User: The target is an acetyltransferase from Veronia, possibly a single domain of it: MQFVPVDLSRHLSLCLGFRKDAYQLSFGHTEGFDEDITKNWYQAISTHPDVGFYLVMNKGECIGQVEFRNALEDHEGVLFGHINLLYLIPEYRHKGLGEQLQQYALNAFKARGCKKATLRFYWNNTGGKKFYQKHGWRPVGHEGPKGQLMELFLDTWPS
The starting binder is a nanobody: QVQLVESVGGLVQPGDSLRLSCAASGPTSRIQAMAWFRQVPGKEREFVSHIDTLGIILYADSVEGRFTISRDSAKRTVYLQMNTLAPEDTAAYYCAADLGGFFWFNLADAFDSWGQGTLVTVSS

Folding the sequences together gives this model.
């Protein structure tokens, strides 16, 4: 499994398709998915040094996408990373491969000196909920109407 | 709870400029992004602009080139500079804050806290 930086000149349509499917997984529908805003977001992050933006390759096939924001700072001055997306196409789900995507993001955070990671899971994504609970993610703050912010402390995470 | 207070809007002429501000108070260090939305009566809230903690900025196509979002991070205040205003910009403008890292920033449902809104009227 390889993580290849996204090249929007070649990969934009592929990334939009993955994000639309991720929207479906998050909300159970795609009625609010906005392709133009998503494109503008990808253009904004594609060269940002603190944003990870990768395709997941397996034997020449693109099987997923990883997005994260690195080296953020919380209210106590503690560095953390935030996972925007860990995505696998349907054929590669529920086979233990999500752990490799998570490990890639967490390793990138540790390399920048982050002490913790955060993400938001969405209530309709029951597979994602089970995955994060299995891997030691804990809820933070109030439950939102659409999902729950989670955190994971990296000092206990094996690398 | 994060609380958001917008500045007073106004009544302006086509071609005028107006600057809105939104001051955040409470546990503001948990804010991951701030945004502006607007709403015309009888329609849903419409995304206008977004700025996050990394300084990444996005605009709706309808305002890009005319509106500028900025932030005074020391005071947790965001601004919306609205230039070349047209009657189509007449709306209630709302400030919003995302505390949970919600990716879908163009959706009103993404935001955890909202201001009360401020009316901007551009005469026809």
């Amino acid at each position: 499994m390889q993580f290849v930086p996204v090249d929007l000149s070649r990969h934009l349509s592929l990334c939009l398709g993955f994000r639309k499917d991720a929207y479906q997984l998050s909300f159970g529908h795609t009625e609010g998915f906005d392709e133009d805003i998503t494109k503008n977001w990808y253009q904004a992050i594609s060269t940002h040094p603190d944003v990870g933006f990768y395709l997941v390759m397996n034997k020449g096939e693109c099987i997923g996408q990883v997005e994260f924001r690195n080296a953020l700072e919380d209210h106590e001055g503690v560095l953390f990373g935030h996972i925007n997306l860990l995505y696998l196409i349907p054929e590669y789900r529920h086979k233990g491969l999500g752990e490799q995507l998570q490990q890639y993001a967490l390793n990138a955070f540790k390399a920048r000196g982050c002490k913790k990671a955060t993400l938001r899971f969405y209530w309709n994504n029951t597979g994602g909920k089970k995955f994060y609970q299995k891997h030691g993610w804990r809820p933070v703050g109030h439950e939102g109407p659409k999902g729950q912010l989670m955190e994971l402390f990296l000092d206990t995470w094996p690398s | 709870q994060v609380q958001l207070v917008e500045s007073v809007g106004g009544l302006v002429q086509p071609g005028d400029s107006l600057r809105l501000s939104c001051a955040a108070s409470g546990p503001t260090s948990r804010i991951q992004a701030m945004a502006w939305f607007r709403q015309v009566p009888g329609k849903e809230r419409e995304f206008v602009s977004h700025i996050d903690t990394l300084g990444i900025i996005l605009y709706a196509d309808s305002v890009e080139g005319r509106f500028t979002i900025s932030r005074d991070s020391a005071k947790r205040t965001v601004y919306l500079q609205m230039n070349t205003l047209a009657p189509e910009d007449t709306a209630a403008y709302y400030c919003a804050a995302d505390l949970g890292g919600f990716f879908w920033f163009n959706l009103a449902d993404a935001f955890d806290s909202w201001g009360q809104g401020t009316l901007v009227t551009v005469s026809s």
Where do they meet?

Model: With each chain numbered sequentially, the nanobody's CDR2 lies against target Asn40, Trp41, His48 and Leu72. Its CDR3 reaches the target's aromatic Tyr23, Phe27 and Tyr122 and basic Arg19, Arg120 and Lys146. Every structure and binding effect described here is predicted by computation, not measured.

User: The first round is G100L in CDR3, where glycine only grazes target His82, Arg120 and Leu149. What happens?

Model: The replacement is predicted to be advantageous and becomes the running best. Leu100 rests against target Leu149, plausibly adding hydrophobic contact. Other contacts rearrange too, with binder Asp109 losing its salt bridge to target Lys146, so the benefit may not be purely local.

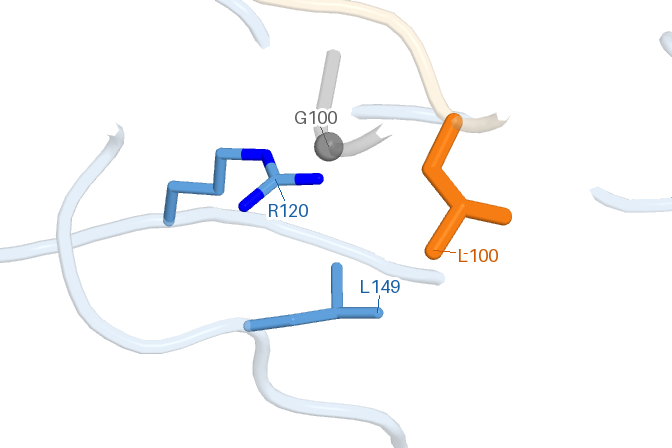
G100L beside target Arg120 and Leu149, with the old side chain gray, the new one orange and target residues blue. The close-ups each come from a single predicted structure, whose polar contacts are dashed; some don't hold up in repeat predictions, and the text doesn't count them.

User: What about D109E with A110V? In CDR3, Asp109 touches target Pro145, and the Ala110 backbone hydrogen-bonds to target Lys146.

Model: The modelled interaction is essentially unchanged, so neither is kept. Glu109 only brushes Pro145, while Val110 retains the backbone bond and adds contact with Lys146. Those small differences may offset each other.

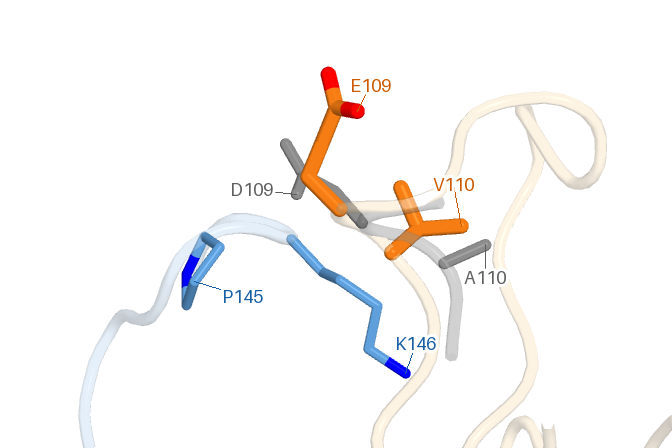
D109E and A110V with target Pro145 and Lys146.

User: Next come L100P and L107V. Binder Leu100 contacts target Leu149, and Leu107, also in CDR3, contacts target Tyr23 and Gly32.

Model: This pair underperforms in silico and is dropped. Pro100 still meets Leu149, but Val107 keeps only Tyr23, and binder Phe102 and Ala110 lose their hold on target Lys146. Proline may constrain the loop, or valine may be too short; the round cannot separate them.

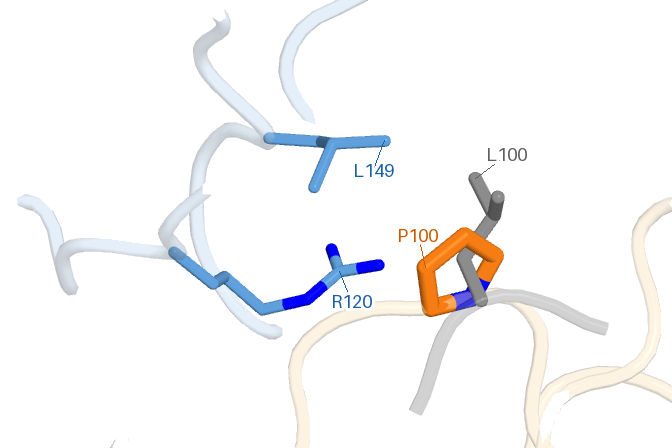
L100P with target Arg120 and Leu149.

User: And L100I with F102W? Binder Leu100 sits against target Leu149, and Phe102 against target Arg120 and Lys146.

Model: They are predicted to be tolerated, without displacing the running best. Ile100 keeps Leu149. Trp102 keeps both neighbours, reaches target Phe27 and hydrogen-bonds to the Lys146 backbone, but binder Leu107 loses target Tyr23. The larger ring seems to fit without a net benefit.

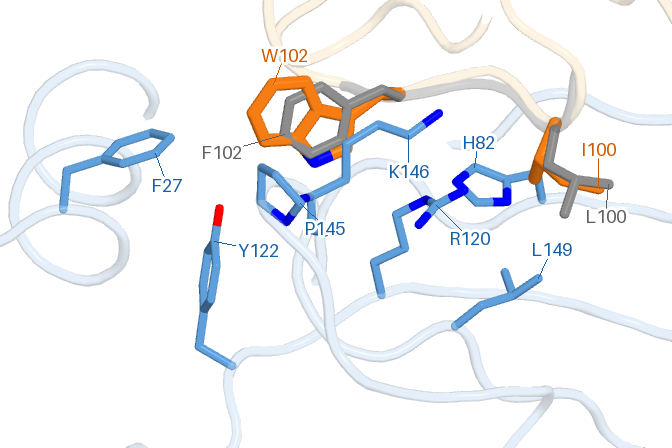
F102W and L100I amid target Phe27, Arg120, Tyr122, Lys146 and Leu149.

User: How do L99N and G101E fare? In CDR3, Leu99 skims target Lys146, and the Gly101 backbone hydrogen-bonds to target Arg120.

Model: Predicted binding stays about level, and both are left behind. Asn99 has no lasting target contact, and Glu101 only approaches target Arg69 and His82. The old contacts may have contributed little, and the new charge finds no firm partner.

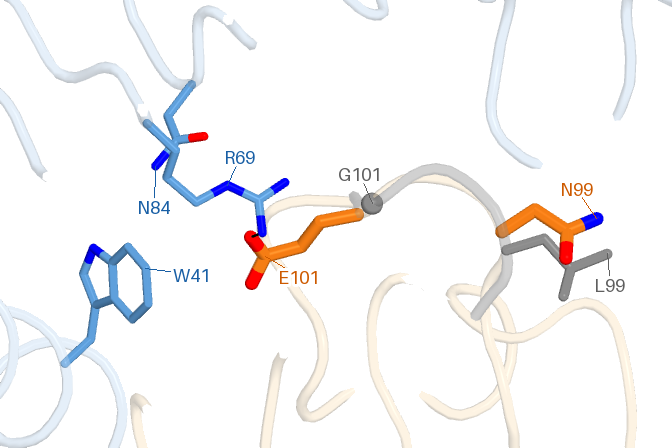
G101E and L99N with target Trp41, Arg69 and Asn84.

User: Consider F102Q with A110E. Binder Phe102 lies on target Arg120 and Lys146, and Ala110 has its backbone bond to that lysine.

Model: There is no clear predicted change, so the running best stands. Gln102 retains Arg120. Glu110 forms a salt bridge with Arg120, touches target Phe27 and hydrogen-bonds to target Tyr122. However, binder Asp112 loses its bridge to Lys146, so one charge pair may simply substitute for another.

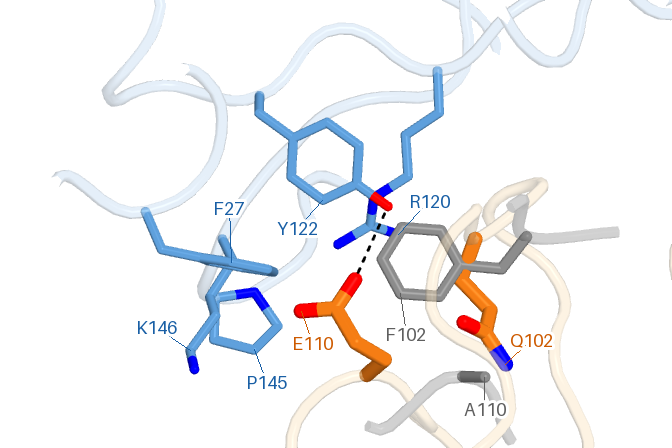
F102Q and A110E near target Phe27, Arg120, Tyr122 and Lys146.

User: What does D112A do alone? This CDR3 aspartate forms the salt bridge with target Lys146.

Model: It is predicted to be damaging and is discarded. Ala112 makes no persistent target contact, and binder Phe102 and Ala110 also let go of Lys146. The aspartate probably both complements this basic patch and positions the lysine for its other partners.

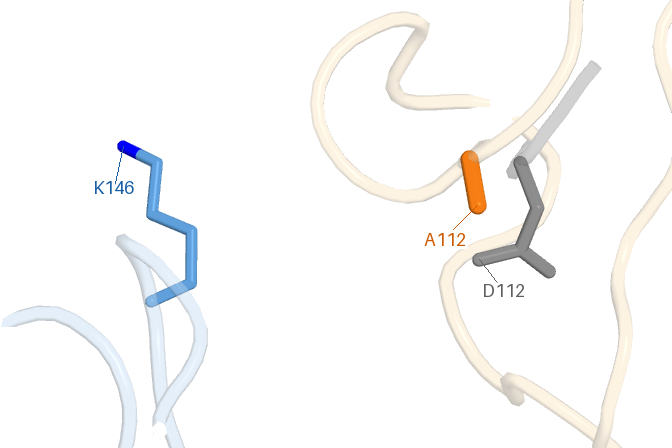
D112A with target Lys146.

User: Now L100G with F105G. Binder Leu100 touches target Leu149, and Phe105 in CDR3 lies against target Trp41.

Model: The modelled interaction gets weaker, so the pair is not adopted. The nanobody shifts its pose. Gly100 gains a backbone hydrogen bond to target Arg120, but Gly105 only grazes the stretch around target Ile37, and binder Leu54 loses its backbone bond to target His48. Removing the ring from Trp41 is a plausible cause, though two glycines could also loosen the loop.

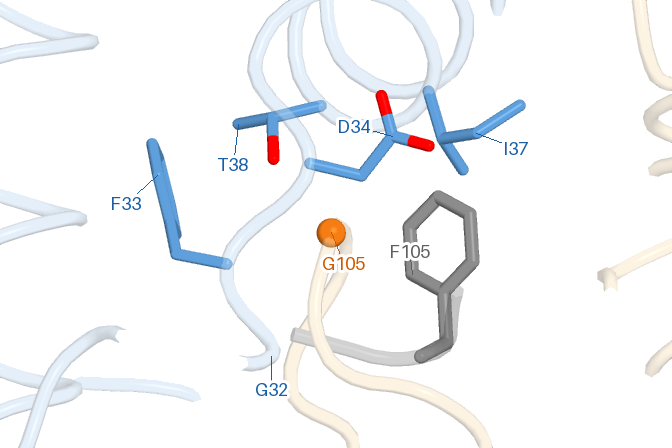
F105G with target Gly32, Phe33, Asp34, Ile37 and Thr38, the old binder superimposed on the new pose.

User: What about Q32E in CDR1 with L58V in CDR2? Gln32 hydrogen-bonds to the backbone of target Glu73, and Leu58 contacts target Asn40 and Trp41.

Model: Together they give a predicted gain and make the new running best. Glu32 gives up that bond and just brushes target Phe80, while Val58 keeps both neighbours. The contacts do not explain the improvement, and neither replacement can be credited alone.

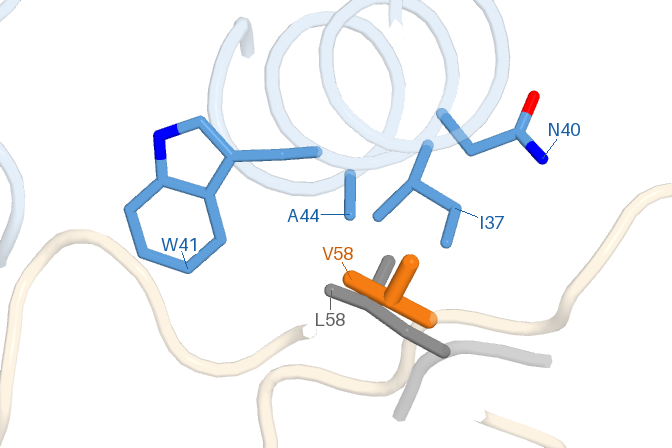
L58V against target Ile37, Asn40, Trp41 and Ala44.

User: The next round pairs L100G with D109E. Binder Leu100 now only skims target Arg120, Lys146 and Leu149, while Asp109 touches target Pro145.

Model: This design is predicted to bind more tightly, and both replacements are carried forward. Gly100 hydrogen-bonds through its backbone to Arg120, which binder Gly101 and Phe102 release, and Glu109 lies loosely by Lys146. Leucine's earlier advantage may have faded along with its Leu149 contact. Each replacement has also appeared in a pair that brought no predicted gain, so context seems to matter.

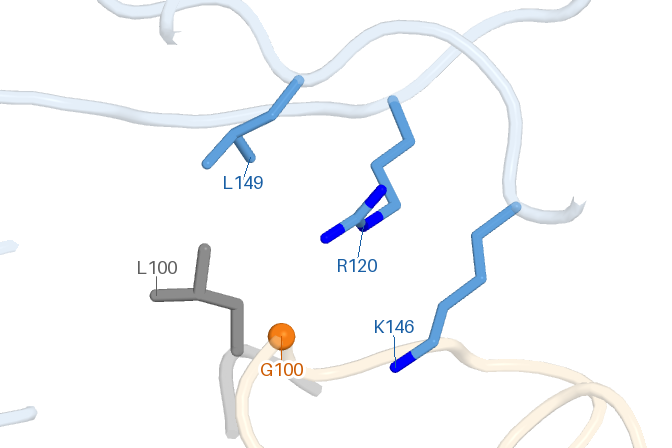
L100G with target Arg120, Lys146 and Leu149.

User: Then G100T, at the binder glycine whose backbone bonds to target Arg120?

Model: It performs about equally in silico, so glycine stays. Thr100 touches Arg120 and hydrogen-bonds to target Lys146, while binder Ser29 loses target His75. A small polar side chain apparently offers an equivalent way to meet this patch.

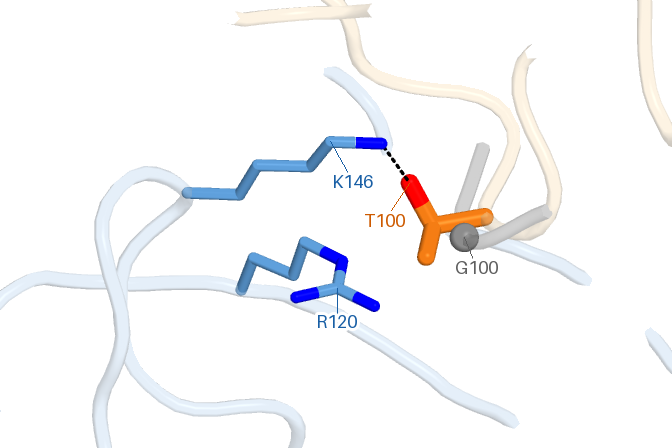
G100T with target Arg120 and Lys146.

User: How about L54Q with F103D? Leu54 in CDR2 has a backbone bond to target His48 and contacts His48, Asp50, Arg69 and Leu72. Phe103 in CDR3 touches target Arg19 and Trp41.

Model: The prediction is neutral, and neither is retained. Gln54 keeps the His48 bond and Leu72 contact, adding hydrogen bonds to Arg69 and the backbone of target Asn70. Asp103 hydrogen-bonds to target His82 and Asn84, and binder Asp52 gains a salt bridge with Arg69. New polar bonds may roughly repay the lost hydrophobic contact.

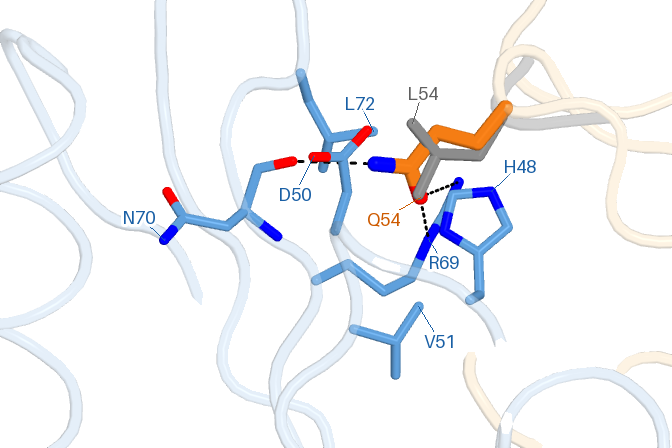
L54Q with target His48, Asp50, Val51, Arg69, Asn70 and Leu72.

User: And D52N? This CDR2 aspartate has only glancing contact with target Trp41 and Arg69.

Model: The modelled interaction holds steady, leaving the running best in place. Asn52 is just as loosely engaged with both. Without a settled salt bridge in this design, the charge probably contributes little.

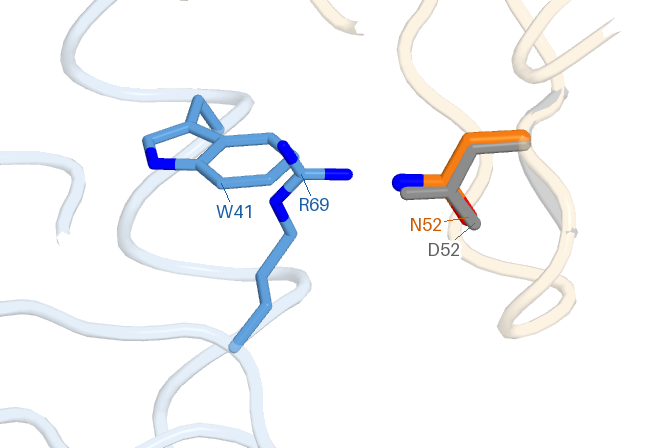
D52N with target Trp41 and Arg69.

User: What of F103W, where the binder's phenylalanine rests on target Arg19 and Trp41?

Model: Tryptophan is predicted to be tolerated but no better, so it is not kept. It leaves Trp41, hydrogen-bonds to target Glu67, touches target Asn84 and adds a backbone bond to Arg19. Taken with the aspartate variant, this suggests that the mixed surroundings accept quite different side chains.

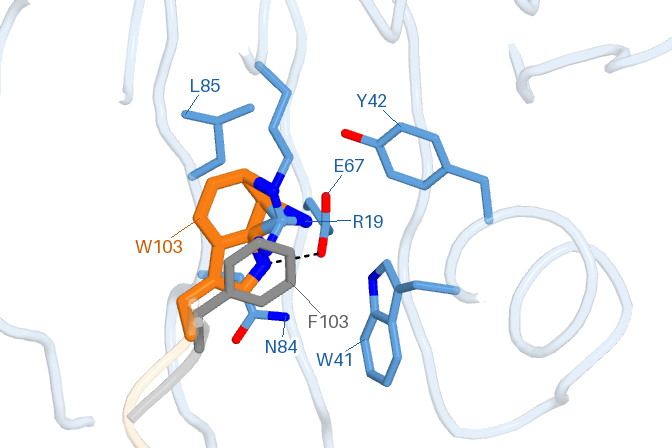
F103W among target Arg19, Trp41, Glu67 and Asn84.

User: What happens with N106H? Asn106 in CDR3 contacts target Ile37.

Model: Neither a gain nor a loss is predicted, and asparagine remains. His106 keeps Ile37, reaches target Asp34 and hydrogen-bonds to the backbone of target Gly32. The new bond may only repay the cost of shedding water.

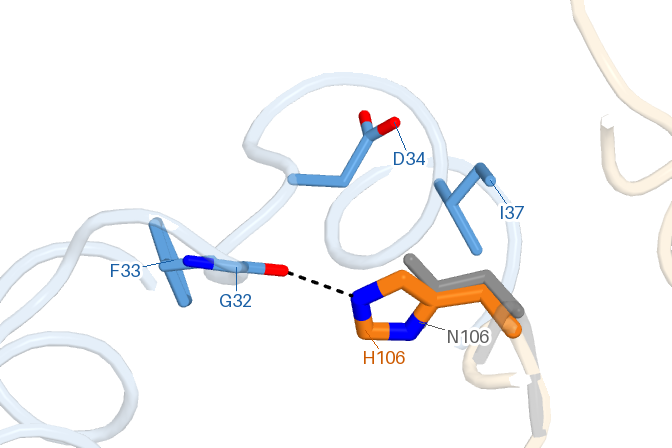
N106H with target Gly32, Phe33, Asp34 and Ile37.

User: Which design is best overall?

Model: The one carrying Q32E, L58V and D109E, with position 100 back at glycine: QVQLVESVGGLVQPGDSLRLSCAASGPTSRIEAMAWFRQVPGKEREFVSHIDTLGIIVYADSVEGRFTISRDSAKRTVYLQMNTLAPEDTAAYYCAADLGGFFWFNLAEAFDSWGQGTLVTVSS
It far outperforms the starting nanobody in silico, and its interface is predicted with confidence.

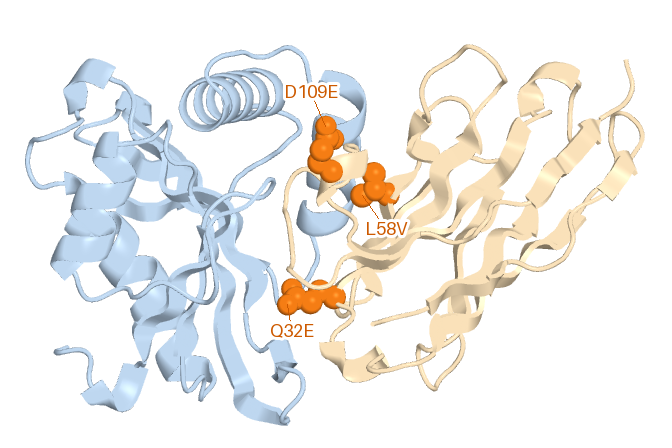
The final complex, with the target pale blue, the binder pale orange and side chains that differ from the start as orange spheres.

User: So what does this target want from a binder?

Model: The predictions favor an aromatic CDR3 core with acidic support. Binder Trp104, never varied, lies against target Arg19, Tyr23, Phe27 and Phe33, while Phe105 covers target Ile37 and Trp41. Binder Asp98 and Asp112 form salt bridges with target Lys146, and Asp112 has the clearest individual support. In CDR2, hydrophobic Ile56 and Val58 also meet Trp41, and the backbone at 54 bonds to target His48.

Glycine and threonine both suit binder position 100 in the final setting, and positions 52, 54, 102, 103 and 106 appear to accept some variety. Glu32, Val58 and Glu109 are favored only as members of pairs. The predictions argue against alanine at 112 and, less specifically, against glycine at 105 or combining Pro100 with Val107. Extra hydrogen bonds alone often leave modelled binding unchanged, so preserving the aromatic core and the charge pairing at the target's basic patch comes first.